# Fitting a minibinder to a Strongyloididae fatty-acid binding domain

The surface our binder covers is made of a helical stretch rich in greasy side chains and the loops beside it, one of which carries a phenylalanine. It belongs to a calycin-like, cytosolic fatty-acid binding domain protein from Strongyloididae. The structures here are predictions, and every verdict on binding is drawn from them without any measurement.

The target sequence: MVEEFAGEWIDSVFENMDEYLKEVGIGFLIRKLAKTIKDKCIMKIEGDKVTLITESTFKNHTISWVMNEKTLINTIDGRKHYSIFTYENGKMIENQFPYNKGDKISTITRHIENGKLVITMECNGVKAIATYTRA

The starting binder, 73 residues long: ESEAERFERVALEVVQAGYEVMKAIKKAKAEKGESASEDLKEFKEDLEKLKKLGPDSKRLHAFADEMFEKAKQ

Predicted complex (target, then binder):
């Protein structure tokens, strides 16, 4: 159930993030910023409503969604997309849809593995992984 | 420190770091006889995005413009 994602997640480790960000259309300046960031994620769950708080050196950012409902998401880097979050087989899956025609979109999957939050991000076949430790 | 002040401080640091990266790219490409014009275009586009990312800041706008002009030279 999505409740397993609740709590505070720290000590981020990223794999192939620069290539993924490039594929989604993030410029080198913002990608440079991303390489220097350490962030903390706080996930709060109230029934079907999930709130994700990201605290970083650059900016603090909050998004909220209701599971299985199309939600307008504003990303920390200023992009917009619609997302539908679903849960199946221990995974929370975010399917993104364009806000503007031609916007790049991703599929993002979250699961718990060996007590760690594993986030897989994929855009046009380019995959990145973020791993957090429970605080 | 307000959210606007924090954004401004971090954004100014990012602009400075981006300029240092651009200097390194220009030097490396010049040594290979290659143009950095596409890199410079991308830098400009990112600076414009950064200016709009958070609360409006005259200081950020001025510094971003200055760093872009220096990177062109």
């Amino acid at each position: 159930m999505v409740e397993e994602f609740a709590g505070e997640w720290i000590d981020s480790v990223f794999e192939n993030m620069d290539e993924y960000l490039k594929e989604v259309g993030i410029g080198f300046l913002i990608r440079k910023l991303a390489k220097t960031i350490k962030d903390k994620c706080i996930m709060k769950i109230e029934g079907d409503k999930v709130t994700l708080i990201t605290e970083s050196t650059f900016k603090n950012h909050t998004i909220s969604w209701v599971m299985n409902e199309k939600t307008l998401i504003n990303t920390i880097d200023g992009r917009k997309h619609y997302s539908i979050f679903t849960y199946e087989n221990g995974k929370m899956i975010e399917n993104q849809f364009p806000y503007n025609k031609g916007d790049k979109i991703s599929t993002i999957t979250r699961h718990i593995e060996n007590g760690k939050l594993v986030i897989t991000m994929e855009c046009n076949g380019v995959k990145a992984i973020a791993t957090y430790t429970r605080a | 420190e307000s959210e606007a002040e924090r954004f401004e401080r971090v954004a100014l640091e990012v602009v400075q770091a981006g300029y240092e990266v651009m200097k390194a790219i220009k030097k490396a490409k010049a040594e290979k006889g290659e143009s950095a014009s596409e890199d410079l275009k991308e830098f400009k586009e990112d600076l414009e995005k950064l200016k709009k990312l958070g609360p409006d800041s005259k200081r950020l706008h001025a510094f971003a413009d200055e760093m872009f002009e220096k990177a062109k030279q």

Two binder helices make the contacts. From helix 1, F7 and V10 meet target F58, V14 meets target L29 and L33, and V21 meets target F28. From helix 2, F43, D46 and L47 gather around target L29, while L53 reaches target F58, K59 and D77. Each trial makes substitutions in the parent, the leading binder at that point, and is compared with it.

## 1. G18K/D39N

Binder G18, in helix 1, grazes target F28 and L29, while D39, in helix 2, has no lasting contact. The variant is a poorer predicted binder and cannot be placed reliably on the target. Lysine may be too large for the glycine's space, although N39 could also contribute. The parent stays.

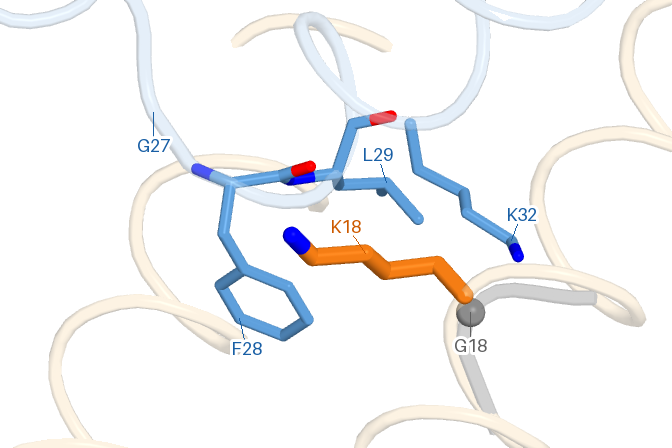
G18K, with the variant laid onto the parent's pose near target G27, F28, L29 and K32; close-ups show old side chains in gray, new ones in orange and target residues in blue. Here and below, any dashes link polar atoms that lie close in one sampled model; only those that persist from model to model count as bonds in the text.

## 2. M22I/L47I

M22, in helix 1, brushes target F28, and L47, in helix 2, rests against target L29. The score hardly moves, so we keep the parent. I22 has no stable contact and I47 still meets L29, which suggests that either leucine or its isomer can serve there.

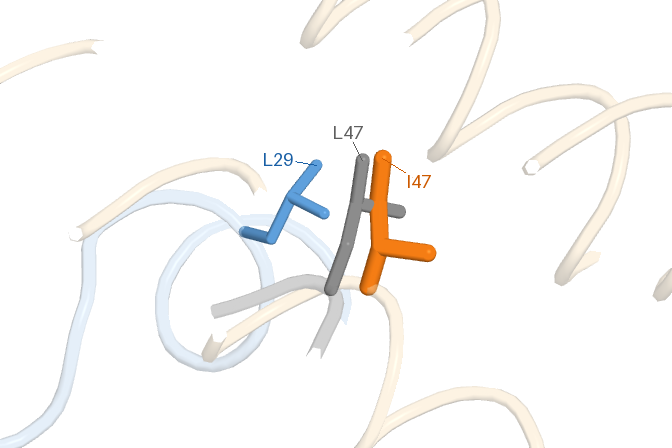
L47I beside target L29.

## 3. E13K/F43M

E13, in helix 1, makes no regular contact, whereas F43 lies against target F28 and L29. This pair outperforms the parent in silico and is carried forward. K13 still has no steady partner, and M43 retains only F28. The contacts do not explain the gain, and we cannot assign it to either substitution.

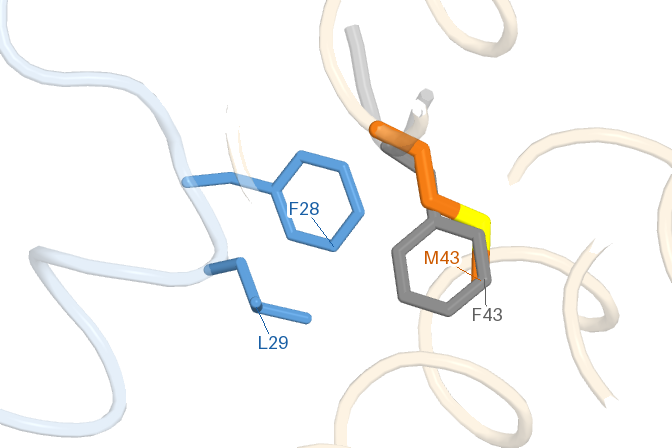
F43M with target F28 and L29.

## 4. E3M/M43F

Now E3, a helix 1 residue with no stable contact, becomes methionine, and M43, which touches target F28, returns to phenylalanine. The result is superior by the score and becomes the parent.

M3 reaches target F58, and F43 meets L29. Binder R6, V10 and V14 gain contacts with target F58, L33 and K32 respectively, while binder M22 and E42 lose theirs around target G27 and F28. Methionine plausibly suits an aromatic neighbor better than glutamate does, but its effect is not isolated.

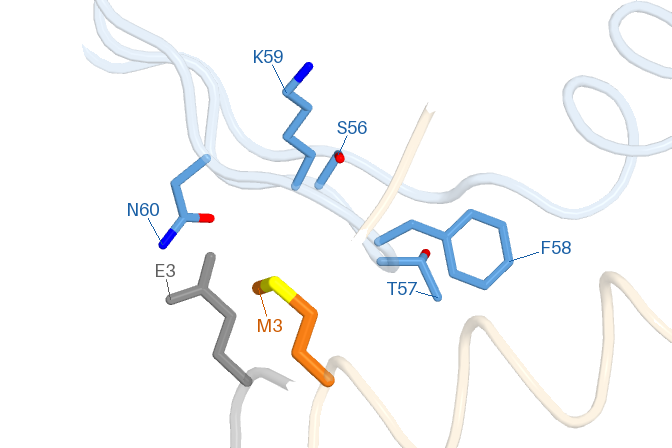
E3M beside target S56, T57, F58, K59 and N60.

## 5. F43W/D46G

F43 touches target L29. D46 sits against target G27 and L29 and hydrogen-bonds to the backbone of F28 and L29. The variant is computed to be strongly unfavorable and is dropped.

W43 still meets L29, but G46 only skims it, and the hydrogen bonds are gone. Binder L50 trades target L29 for L33, and R6 leaves target F58. Losing the carboxylate is a likely cause, though the bulkier tryptophan may share the blame.

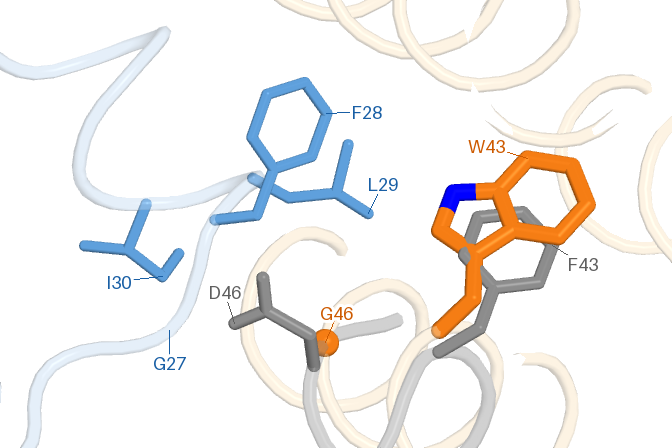
D46G and F43W near target G27, F28, L29 and I30.

## 6. V21R

V21, in helix 1, lies against target F28. With arginine here, the design is a better predicted binder, and it takes over as parent. R21 touches the same residue, so the contacts alone do not explain the gain. Arginine may lay its long chain and flat, charged tip along the ring while staying exposed to water.

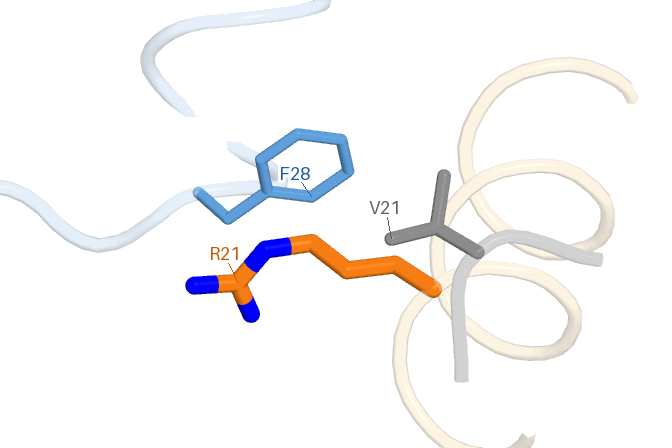
V21R next to target F28.

## 7. R6H

R6, in helix 1, contacts target T57 and F58 and hydrogen-bonds to the T57 backbone. Histidine scores about level with it, leaving the parent in place. H6 touches both residues and also hydrogen-bonds to T57, so it may simply be doing a similar job.

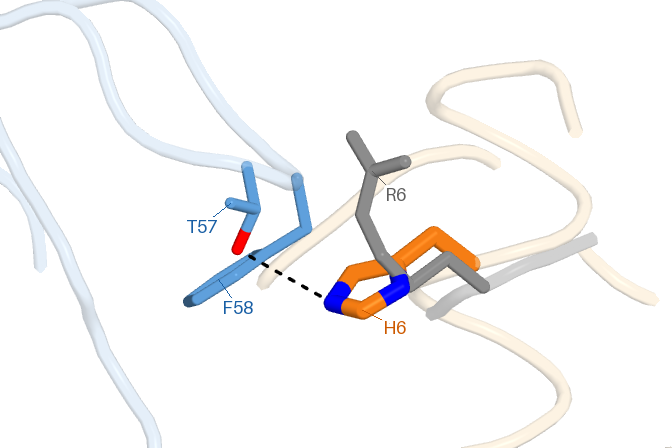
R6H with target T57 and F58.

## 8. M3H/R21F

M3 and R21 each lean on a target phenylalanine, F58 and F28 respectively. Replacing both underperforms in silico, and the parent stands. H3 only grazes target S56, T57 and F58, F21 keeps F28, and binder L50 loses target L29. Looser cover of F58 could be responsible, as could the loss of arginine.

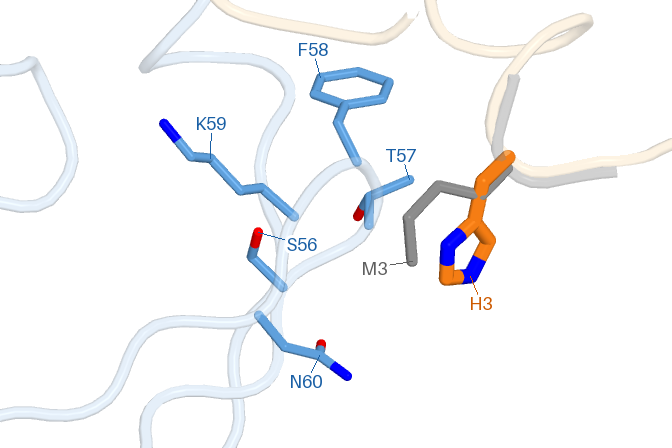
M3H near target S56, T57, F58, K59 and N60.

## 9. D46I/K49M

D46 hydrogen-bonds to the backbone of target F28 and L29, and K49, a turn along helix 2, lightly touches target I30. This variant is far inferior by the score and is set aside. No dependable binding arrangement emerges. Isoleucine cannot accept hydrogen bonds through its side chain, a plausible cause, although K49M comes with it.

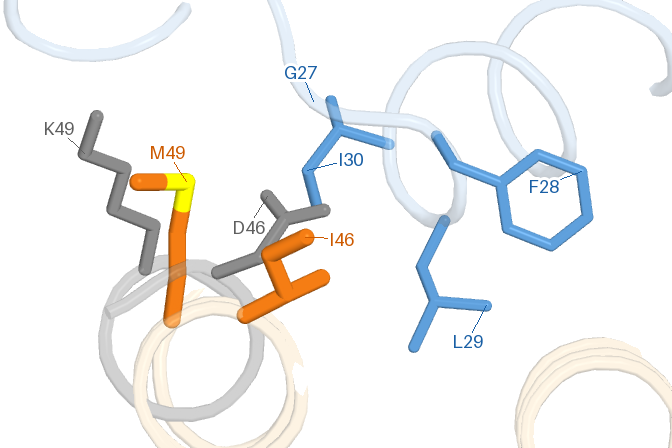
D46I and K49M by target G27, F28, L29 and I30.

## 10. R6S

Serine replaces R6, which touches target F58 and hydrogen-bonds to the T57 backbone. Predicted binding is essentially unchanged, and we retain the parent. S6 meets only F58, so the bond to T57 appears dispensable.

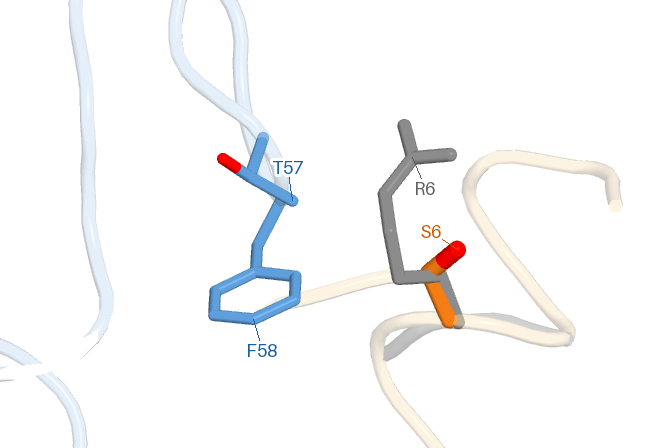
R6S beside target T57 and F58.

## 11. D46V

Here the only residue changed is D46, the partner of the target backbone at F28 and L29. The variant is a much poorer predicted binder and is discarded. Its position on the target becomes uncertain, and this time one substitution accounts for the loss. Backbone NH groups at the start of a helix generally need acceptors, which aspartate offers and valine, isoleucine and glycine side chains do not.

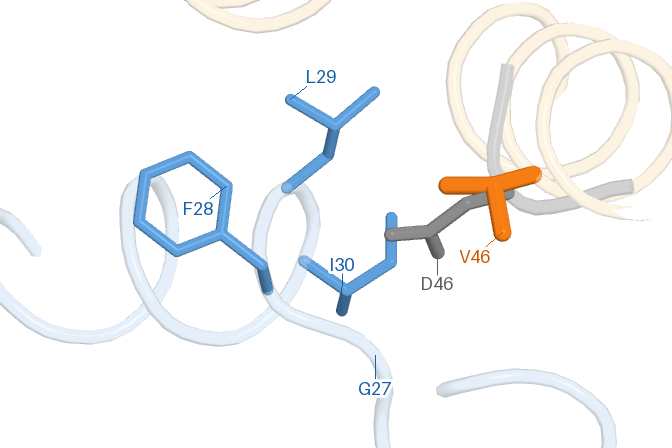
D46V near target G27, F28, L29 and I30.

## 12. V10Y

V10, in helix 1, touches both target L33 and F58. Tyrosine comes out about even in silico, so the parent remains. Y10 keeps F58, but both it and binder L53 lose L33. The larger ring may make up for those lost contacts.

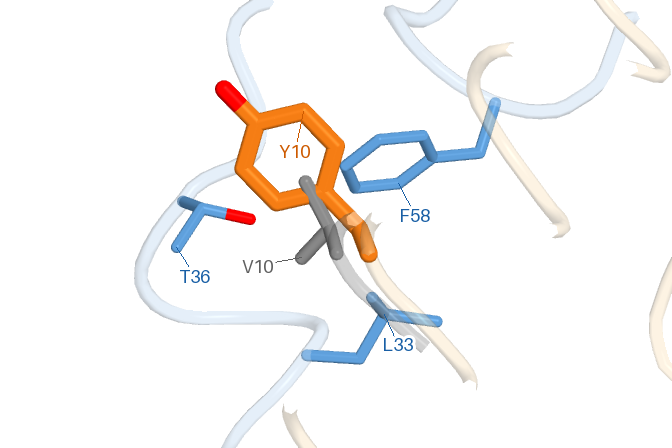
V10Y among target L33, T36 and F58.

## 13. R6Q

Glutamine takes the place of R6, the neighbor of target T57 and F58. The computed effect is neutral, and the parent is kept. Like serine, Q6 contacts only F58, further evidence that this position needs neither the positive charge nor the hydrogen bond.

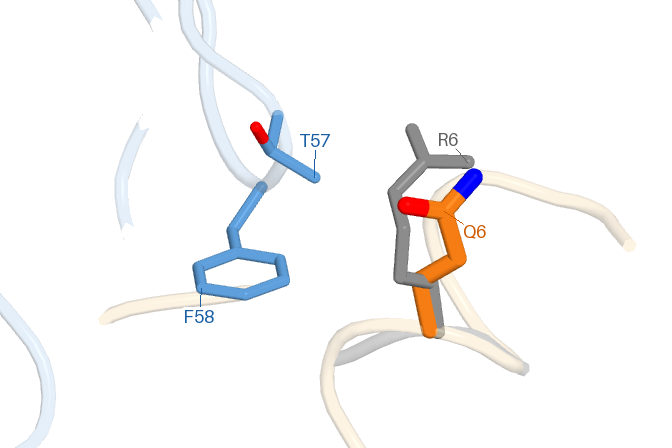
R6Q with target T57 and F58.

## 14. F7W/D46I

F7, in helix 1, rests on target F58, while D46 bonds to the backbone of target F28 and L29. The pair underperforms badly in silico and goes no further. The prediction finds no convincing placement for the binder. Losing the aspartate could suffice to explain this, so we learn little about W7.

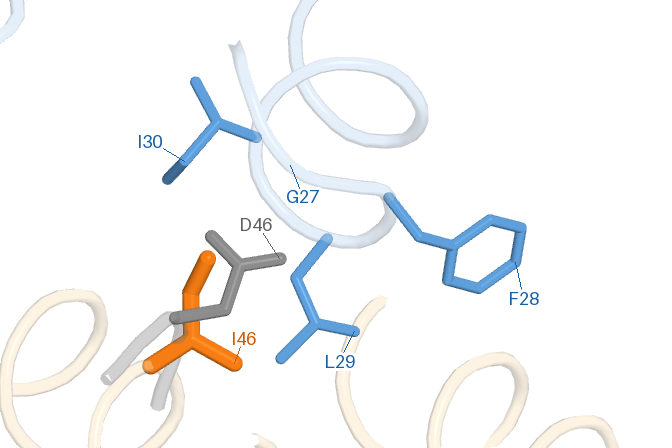
D46I beside target G27, F28, L29 and I30.

## 15. G18A/L50M

G18 lies just within reach of target F28 and L29, and L50, in helix 2, contacts target L29 and I30. The change is computed to be unfavorable, and the parent holds.

A18 presses more closely on F28 and L29, but M50 loses I30. Binder R6 also loses its bond to target T57, V10 loses target L33, and F43 loses target L29. The added methyl may nudge the helices out of position, or methionine may fit less well than leucine.

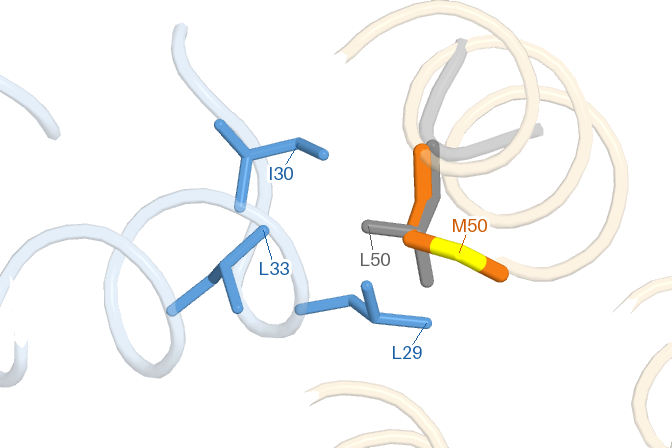
L50M with target L29, I30 and L33.

## 16. R6H/V10I

R6 contacts target T57 and F58, and V10 contacts target L33 and F58. By the score, this combination roughly ties with the parent and is not adopted. H6 hydrogen-bonds to T57, and I10 meets L33 and T36. Both leave F58, but binder L53 picks it up, perhaps compensating.

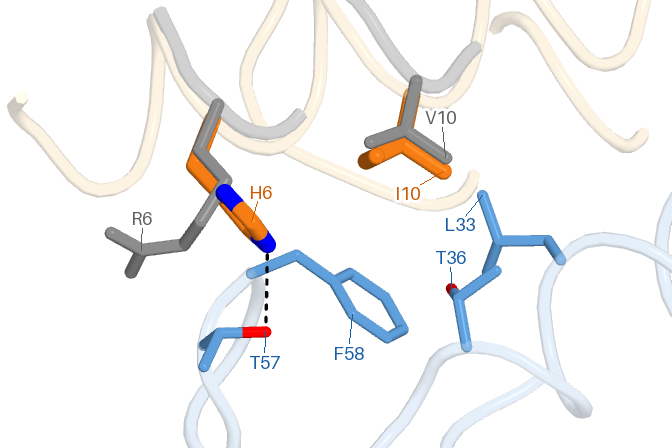
V10I and R6H near target L33, T36, T57 and F58.

## What this target wants

The best design is the one from trial 6, carrying E3M/E13K/V21R. It is a far better predicted binder than the start, and its interface is modelled with confidence.

Its sequence: ESMAERFERVALKVVQAGYERMKAIKKAKAEKGESASEDLKEFKEDLEKLKKLGPDSKRLHAFADEMFEKAKQ

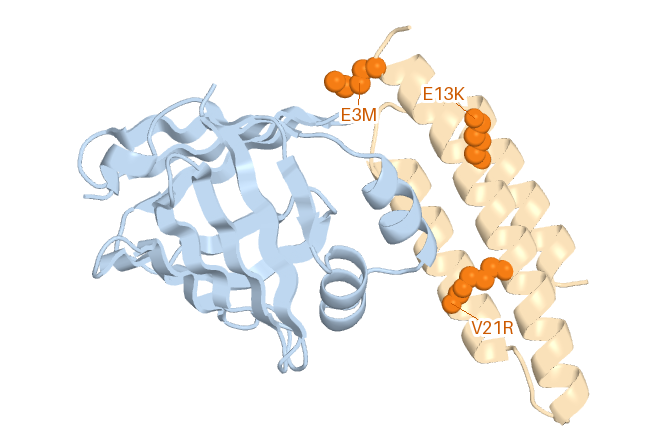
The final complex, with the target in pale blue, the binder in pale orange and side chains that differ from the start as orange spheres.

Above all, the predictions favor aspartate at binder position 46, hydrogen-bonded to the backbone of target F28 and L29. Every variant lacking it fares far worse, so avoid trading it for glycine or a greasy side chain.

Around it, they favor hydrophobic cover. Binder V14, F43, L47 and L50 surround target L29, while L53 meets target I30 and L33 and bonds through its backbone to K59. Binder M3, F7 and V10 cover target F58. At position 21, arginine is preferred to valine against target F28. K13 is retained, with no demonstrated role of its own.

Position 6 accepts several polar side chains, and position 10 tolerates larger hydrophobic or aromatic ones. Glycine at 18 and leucine at 50 are the safer choices, although their replacements were only tested in pairs.